Designing a nanobody against a NIPSNAP protein

Our target is a NIPSNAP protein from Pseudomonadota, possibly a single domain of it: MYVERCTYHCLPDRLPALLDRFRNDTLRLFEKHDFRPLGFFVTEFGQNRPELVYLLAWDSLDQRMAAWQAFRADPEWTVARKKSEEDGFLVDAMSNDILIPTDFSPIR

We start from this nanobody: QVQLQESGGGLVQAGGSLRLSCAASGRTSGIIVSGWFRQAPGKEREFVAAINSDGDKTKYVDSVKGRFTISRDNSKNTVYLEMNSLKPEDTAVYYCGATRLGIFALVKGIGVAYWGQGTQVTVSS

Co-folded model of the target and the binder:
């Protein structure tokens, strides 16, 4: 199993709008496209606030590639992203890391 | 803020059938997947079946495949479990659960945000 760590560095004062897009659109679209979210977190303390971090599980990197391609191509996603950014961008930087669980991880 | 109420449990002979219902009330718009779990005496709660909010994706534990059918009626905010060819091993308290994440999370037992109080199913031999 692979775990993808997705990190969104959110623009000042835009975190509520980013979280609303997840609540209203992104989580449903993740399920539609067979994404496997494990958890969603905001950085409570740190120099990179405001920040959203979430984890996705994958069986293979090919599965990951296909799921992201289908998600990005979905017109529902394009509409949701455009609507959420009518008053400006939400995120100024994104990173994605592919992790492998250790043998002592509860999720492996 | 979301309440789940199970109904339809009871006593049935082996080979018989039951239909369980899980009615949701409150702020249900954030629910992505609903499902059924069961807990036999002295055992841990186990996953039985799940259905997404659109009704087009389902998942079952292997021991119930071909015998149980999960379905939903969105006009009533209700999820159903039709249980056929019941066996004494199906005896348990059946719980409805709902998640804001997805089927994978529900099957793994992570991120279940809401639980019902359970309904007893007893299958006599």
């Amino acid at each position: 199993m692979y775990v993808e760590r997705c990190t969104y560095h959110c623009l000042p004062d835009r975190l509520p709008a980013l979280l609303d897009r997840f609540r209203n659109d992104t989580l449903r679209l993740f399920e539609k496209h067979d994404f496997r979210p494990l958890g969603f977190f905001v950085t409570e303390f740190g120099q990179n606030r405001p920040e959203l971090v979430y984890l996705l599980a994958w069986d293979s990197l090919d599965q990951r590639m296909a799921a992201w391609q289908a998600f990005r191509a979905d017109p529902e996603w394009t509409v949701a992203r455009k609507k959420s950014e009518e008053d400006g961008f939400l995120v100024d930087a994104m990173s994605n890391d592919i992790l492998i669980p250790t043998d002592f991880s509860p999720i492996r | 803020q979301v309440q789940l109420q199970e109904s339809g449990g009871g006593l049935v002979q082996a080979g018989g059938s039951l239909r369980l219902s899980c009615a949701a009330s409150g702020r249900t718009s954030g629910i992505i997947v609903s499902g059924w779990f069961r807990q036999a005496p002295g055992k841990e709660r186990e996953f039985v079946a799940a259905i997404n909010s659109d009704g087009d994706k389902t998942k079952y534990v292997d021991s119930v495949k071909g015998r149980f059918t999960i379905s939903r009626d969105n006009s009533k905010n209700t999820v159903y479990l039709e249980m056929n060819s019941l066996k004494p091993e199906d005896t348990a308290v059946y719980y409805c659960g709902a998640t804001r994440l997805g089927i994978f999370a529900l099957v793994k037992g992570i991120g279940v945000a809401y639980w019902g109080q359970g309904t007893q199913v007893t299958v006599s031999s």

The site has two parts. On one side are the target's helical residues R23, N24, L27, R28, E31 and K32. On the other, loop residues D34, R36 and P37 lead into strand residues L38, G39 and F40, with A57 and M1 nearby. Every structure and outcome here is computed, and nothing has been measured.

We number sequentially along each chain, without an antibody scheme. Initially, the binder's I32 and V33 in CDR1 and N52 and K57 in CDR2 gather around target E31. From CDR3, I103 hydrogen-bonds to E31 through its backbone, while L101 and F104 rest on the strand side. Each step makes replacements in the incumbent, our best binder so far.

Step 1. Swapping in R100W/I103F/F104K is predicted to leave a much weaker binder. The model cannot place it reliably. Binder F104 lay against target R36, L38 and A57, and lysine plausibly suits that spot poorly, bringing positive charge to an arginine and two nonpolar residues. But three CDR3 positions change together, so we cannot single one out.

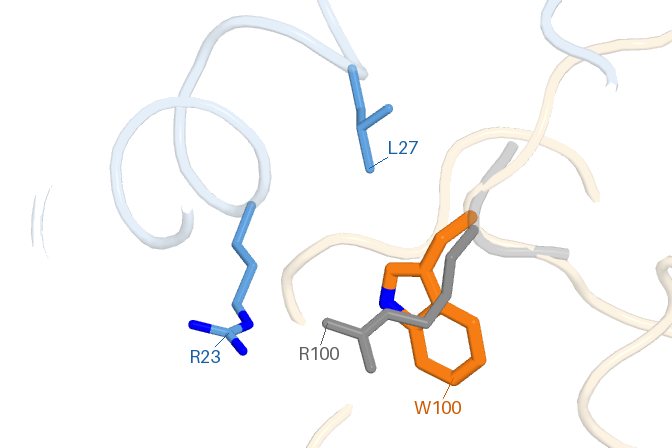
R100W overlaid on the earlier pose near target R23 and L27, with the old side chain gray, the new one orange and target residues blue. These views use one predicted model apiece and draw its polar contacts as dashes; the text goes by what most predictions agree on, which may be fewer bonds.

Step 2. Following R100Q/K108R, predicted binding improves. Binder R100 held its positive charge near target R23, whereas neutral glutamine just grazes L27. Binder L101 also gains contact with target P37. Relief of repulsion is a reasonable explanation, since position 108 has no lasting contact either way, though the replacements are not tested apart. We carry both forward.

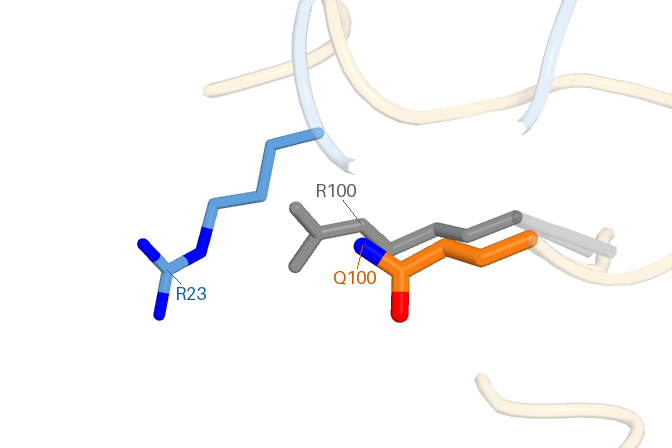
R100Q beside target R23.

Step 3. I32Q/N52K/Q100I/F104Q, compared with the incumbent, is predicted to reduce affinity sharply. No dependable complex emerges. Binder I32 covered target L27, R28 and E31, and F104 covered the patch around L38. Making both polar probably sacrifices hydrophobic packing on each side of the site, whatever the other replacements do.

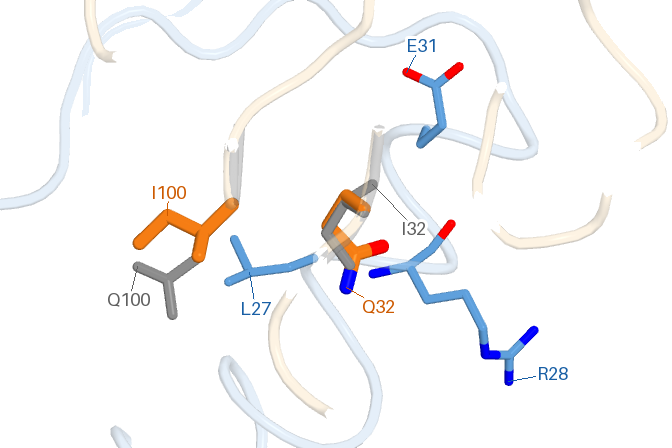
I32Q and Q100I overlaid on the earlier pose, with target L27, R28 and E31.

Step 4. I32V/V33P/I103L/A105L weakens predicted binding. The nanobody shifts, and its positions 32, 33 and 103 disengage. Binder N52 and K57 lose their hold on target E31, salt bridge included. In exchange, binder S53 hydrogen-bonds to E31, while L105 and Q100 settle against target L38 and L27. Those gains apparently fail to cover the losses.

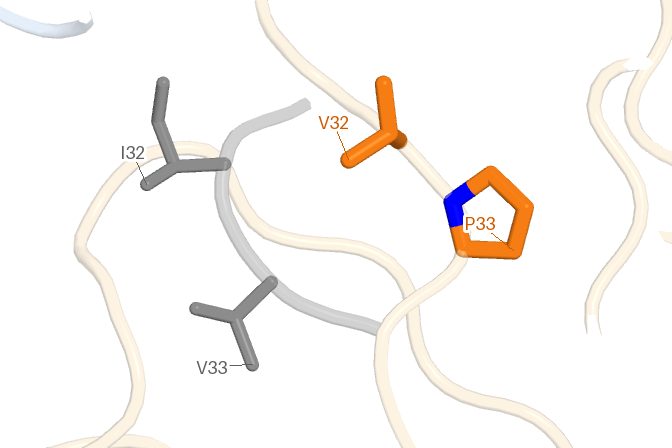
I32V and V33P, with the old binder overlaid on the new pose and no target residue near enough to draw.

Step 5. Swapping in S34T/S53K/D56N/Q100L gives a weaker binder in the prediction. Binder positions 34, 53 and 56 make no persistent contact before or after, and leucine at 100 only brushes target L27, as glutamine did. The contacts do not explain this decline.

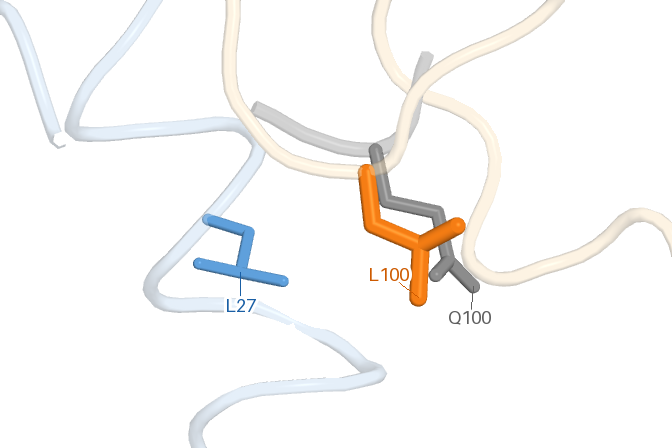
Q100L beside target L27.

Step 6. After K57H/I103K, modelled binding falls steeply. The binder's placement becomes uncertain. Its K57 formed salt bridges with target E31 and D34 and a hydrogen bond to the E31 backbone. Histidine is shorter and mostly uncharged, so it is unlikely to do that job. The lysine added at 103 in CDR3 evidently does not compensate, and may do harm itself.

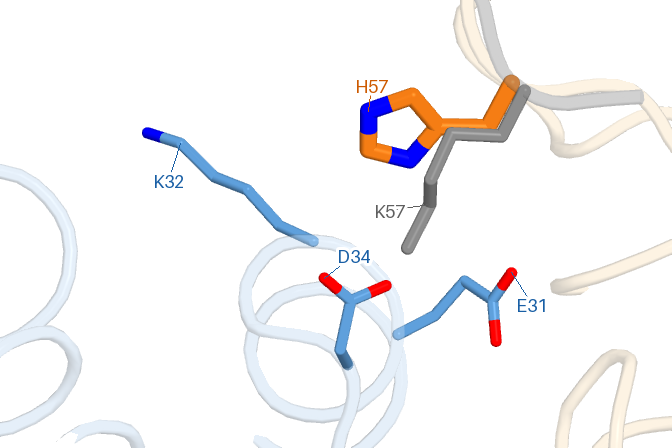
K57H with target E31, K32 and D34.

Step 7. I32L/N52R/G102D/F104E is predicted to lower affinity greatly against the incumbent. There is no trustworthy pose to inspect. Binder G102 lay just within reach of target E31, so aspartate there risks repulsion, and glutamate at 104 removes the ring that sat against target L38 and A57. Either could mask any effect of the other two replacements.

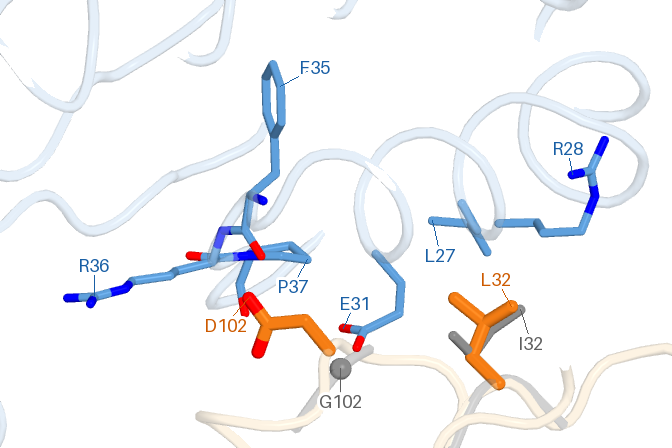
I32L and G102D overlaid on the earlier pose, with target L27, R28, E31 and F35 to P37.

Step 8. L101Y/I110W greatly weakens computed binding. Binder L101 nestled against target P37, L38 and F40, and binder I110 touched I107 near the target's C-terminus. Both CDR3 replacements add aromatic bulk, and tyrosine brings a hydroxyl to a nonpolar surface. Without a reliable structure, we cannot say which is at fault.

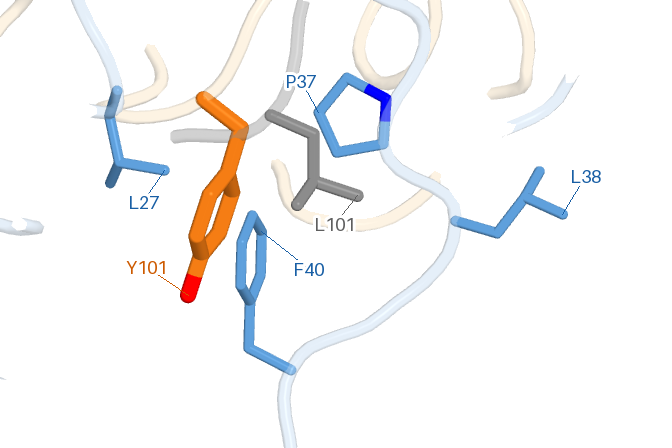
L101Y with target L27, P37, L38 and F40.

Step 9. Swapping in I32V/K57Y/L101Y/I103R should, by the model, leave a far weaker binder. Again it finds no settled position. Tyrosine at binder 57 cannot form salt bridges with target E31 and D34, and valine at 32 offers the helix less surface. L101Y has now appeared in two losing variants, but never alone.

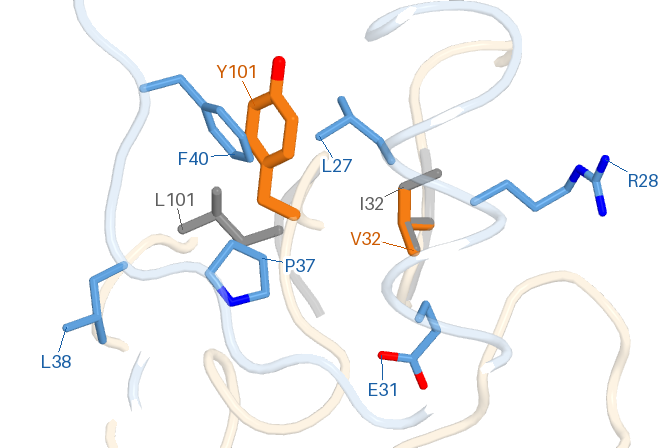
L101Y and I32V overlaid on the earlier pose, with target L27, R28, E31, P37, L38 and F40.

Step 10. Following L101R/I103V/F104L, predicted binding is heavily reduced. The model is unsure where this variant sits. Arginine at binder 101 would put a charge against target P37, L38 and F40, while leucine at 104 gives up the broad aromatic face. We can infer that both ways of gripping the strand side may suffer.

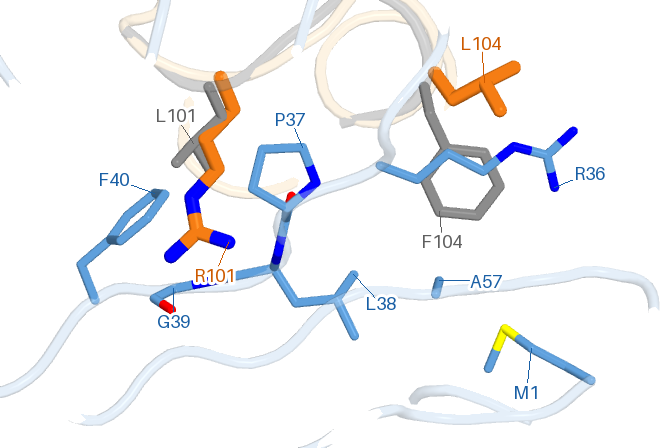
L101R and F104L overlaid on the earlier pose, with target M1, R36 to F40 and A57.

Step 11. S34T/T99S/F104W, compared with the incumbent, is predicted to enhance affinity. Binder W104 keeps phenylalanine's partners, target R36, L38 and A57, and its larger ring plausibly covers them better. Binder D54 also gains packing and a salt bridge with target R28. Positions 34 and 99 stay out of steady contact, although they could shape the loops. All three replacements join the incumbent.

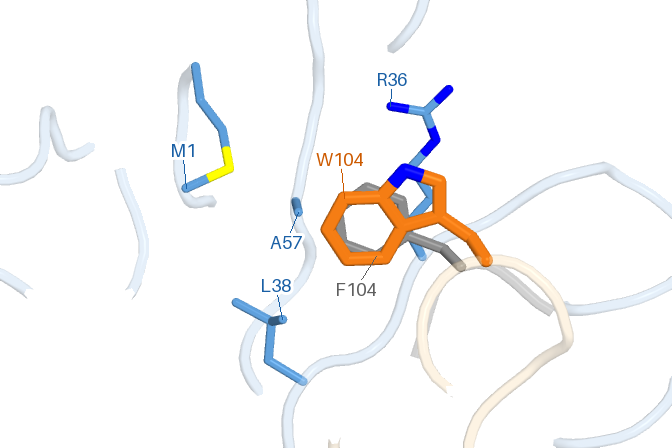
F104W with target M1, R36, L38 and A57.

Step 12. G30R/I32L/L101W/A105S strengthens predicted binding. Binder W101 spans target P37, L38 and F40 and adds G39, where the lack of a side chain may leave room for a flat ring. Binder S105 hydrogen-bonds to the backbone of target P37, which alanine's side chain could not do. In CDR1, L32 keeps isoleucine's partners, and R30 lies along target R23 and hydrogen-bonds to N24, despite the like charges. Binder N52 trades packing for a hydrogen bond to target E31, binder I110 meets target L38, and the D54 contacts disappear. The four replacements share the credit and are carried forward.

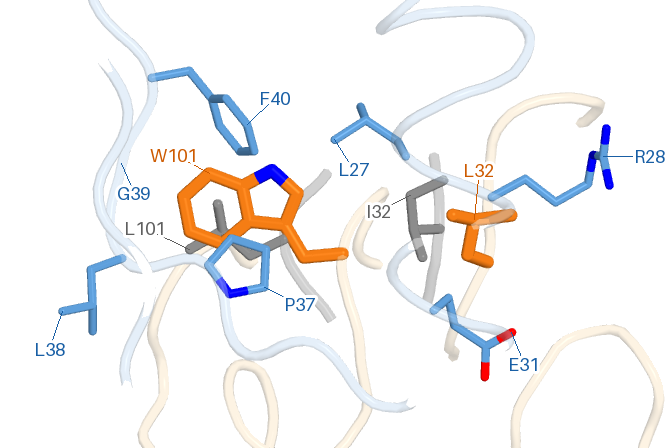
L101W and I32L with target L27, R28, E31 and P37 to F40.

Step 13. Swapping in V33S/W101M leaves a binder predicted to be much weaker. Methionine still reaches target P37 and F40 but misses L38 and G39, and binder S105 loses its hydrogen bond. On the helix side, binder positions 32 and 33 no longer touch target E31, and binder D54 comes unfavorably close to that glutamate. Reduced coverage of the strand is a likely contributor, though V33S may matter too.

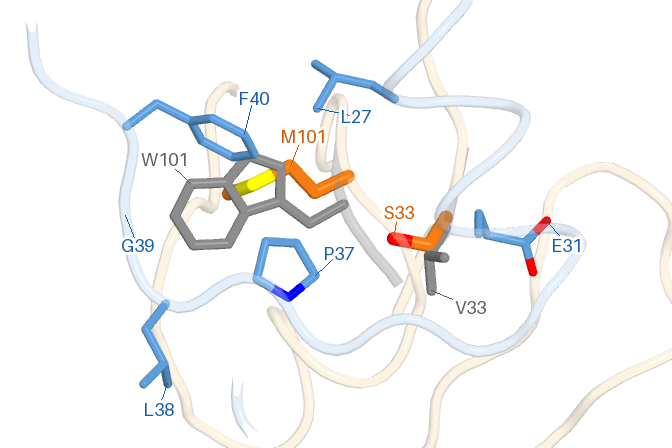
W101M and V33S with target L27, E31 and P37 to F40.

Step 14. With L32V/W101S, modelled binding drops a long way. Binder V32 retains target L27, R28 and E31, but the small serine at 101 merely skims P37. Binder I110 leaves target L38, and N52 loses its hydrogen bond to target E31, although I103 regains contact there. Since position 32 keeps its partners, the missing tryptophan is the likelier cause.

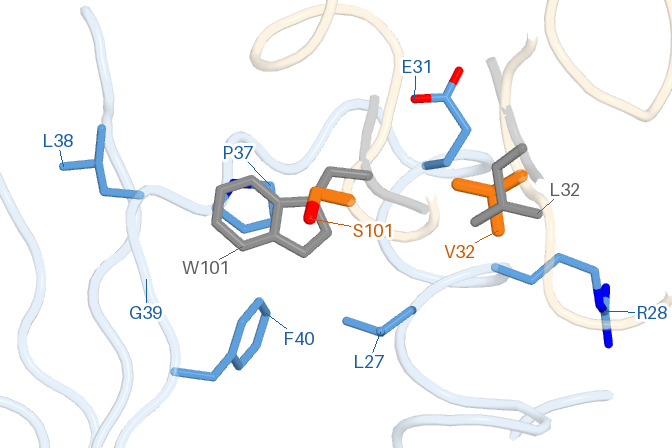
L32V and W101S with target L27, R28, E31 and P37 to F40.

Step 15. R30Y/N52D/Q100V/W101Y is expected to cut affinity severely relative to the incumbent. No convincing arrangement is found. Binder N52 was hydrogen-bonded to target E31, and aspartate would set one negative charge against another. The variant also gives up the arginine that bonded to target N24 and the tryptophan over the strand, so several causes are possible.

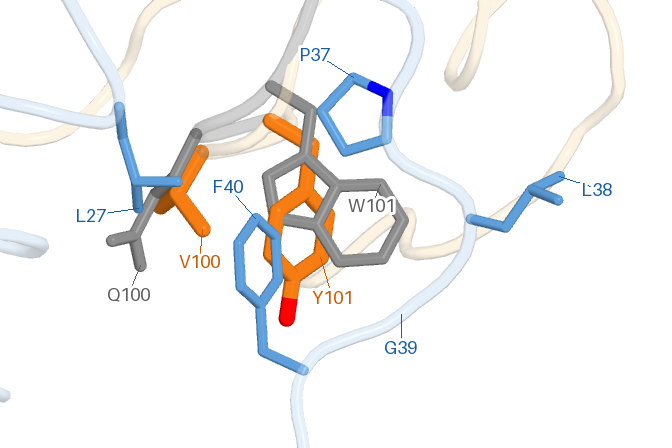
W101Y and Q100V with target L27 and P37 to F40.

Step 16. L32G/W101F/S105A weakens predicted binding drastically. The pose is too uncertain to read, but we know what is removed. Glycine has no side chain to lay against target L27, R28 and E31, alanine has no hydroxyl for the P37 backbone, and phenylalanine has a smaller ring. In this company, keeping binder 101 aromatic is not enough.

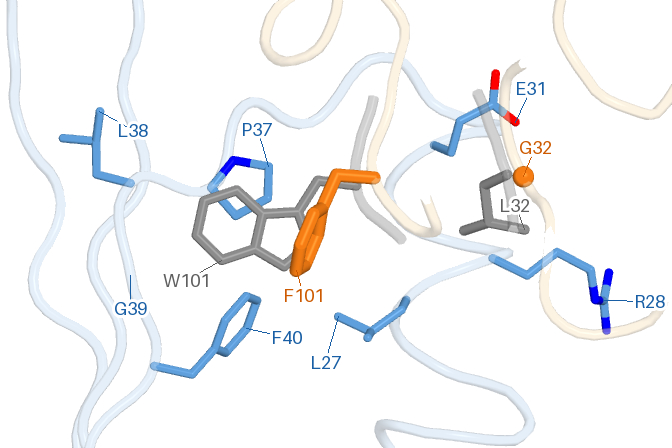
W101F and L32G with target L27, R28, E31 and P37 to F40.

Step 17. Swapping in R30S/K57Y/W101I yields a far weaker binder in the model. Binder S30 loses target R23 and N24. Y57 makes neither lysine's salt bridges to target E31 and D34 nor its hydrogen bonds to the backbone of target E31 and K32. Binder I101 touches target L27 and F40 but abandons P37 to G39. Binder L32 and N52 also lose contacts with E31, and a restored backbone bond from I103 appears insufficient to offset all this.

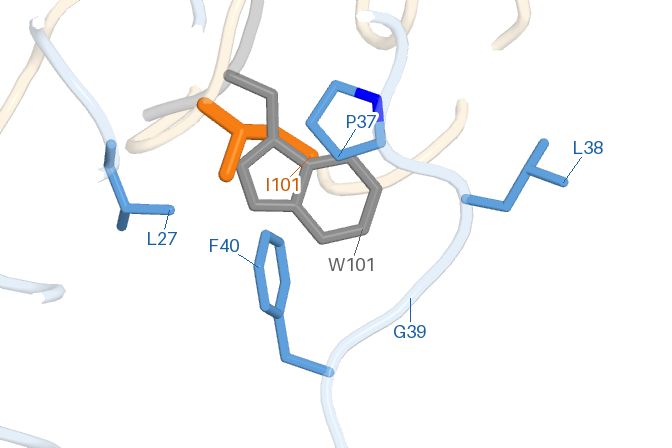
W101I with target L27 and P37 to F40.

Step 18. Following R30K/G102P/S105D/I110Y, predicted binding is greatly reduced. The model cannot seat this variant with any assurance. Proline at binder 102 may restrict the CDR3 backbone between the two tryptophans, and aspartate at 105 cannot normally donate a hydrogen bond to the backbone of target P37. The binder's contacts with target N24 and L38 could be disturbed as well.

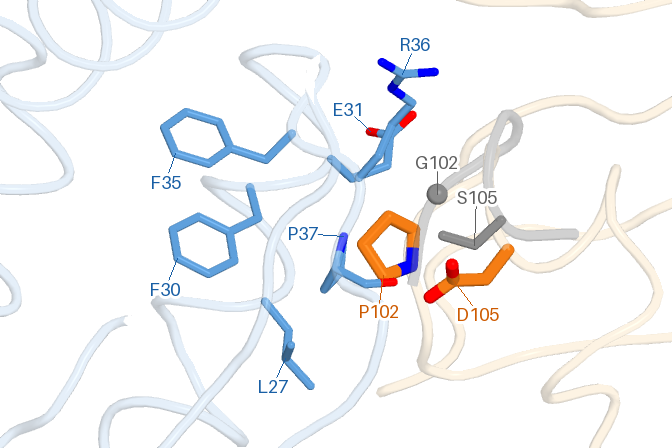
G102P and S105D with target L27, F30, E31 and F35 to P37.

Our best design is therefore the one from step 12, carrying G30R/I32L/S34T/T99S/R100Q/L101W/F104W/A105S/K108R. It is predicted to bind far better than the start, with a confidently modelled interface.

Here is its sequence: QVQLQESGGGLVQAGGSLRLSCAASGRTSRILVTGWFRQAPGKEREFVAAINSDGDKTKYVDSVKGRFTISRDNSKNTVYLEMNSLKPEDTAVYYCGASQWGIWSLVRGIGVAYWGQGTQVTVSS

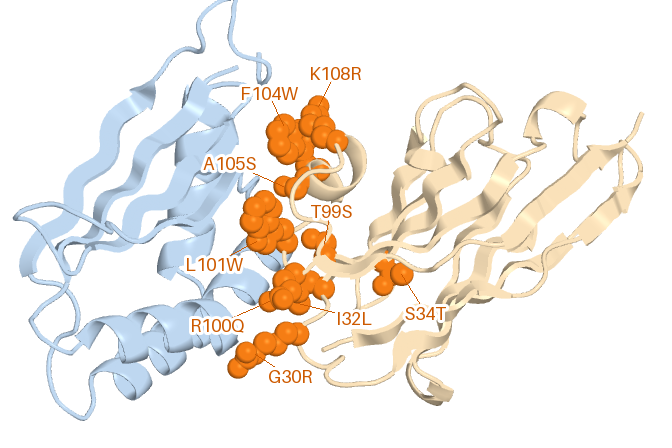
The final complex, with the target pale blue, the binder pale orange and side chains that differ from the start as orange spheres.

So what does this target want? Because replacements always come in groups, our preferences for single positions are inferences. On the strand side, the predictions favor tryptophan at binder 101, across target P37 to F40, and another at 104, against target M1, R36, L38 and A57. Beside them they favor serine at binder 105, bonding to the P37 backbone, and isoleucine at 110, against L38.

On the helix side, they favor an aliphatic residue such as leucine at binder 32, over target L27, R28 and E31. Target E31 is best served by asparagine at binder 52 and lysine at 57, which also pairs with target D34. Neutral glutamine is preferred to arginine at binder 100, yet arginine is accommodated at 30, where it can bond to target N24.

The predictions argue against small or charged residues at binder 101, polar or charged ones at 104, acids facing target E31, and giving up the lysine at 57. Every variant that alters binder G102 or I103 also fares worse, so that turn of CDR3 is best left as it is.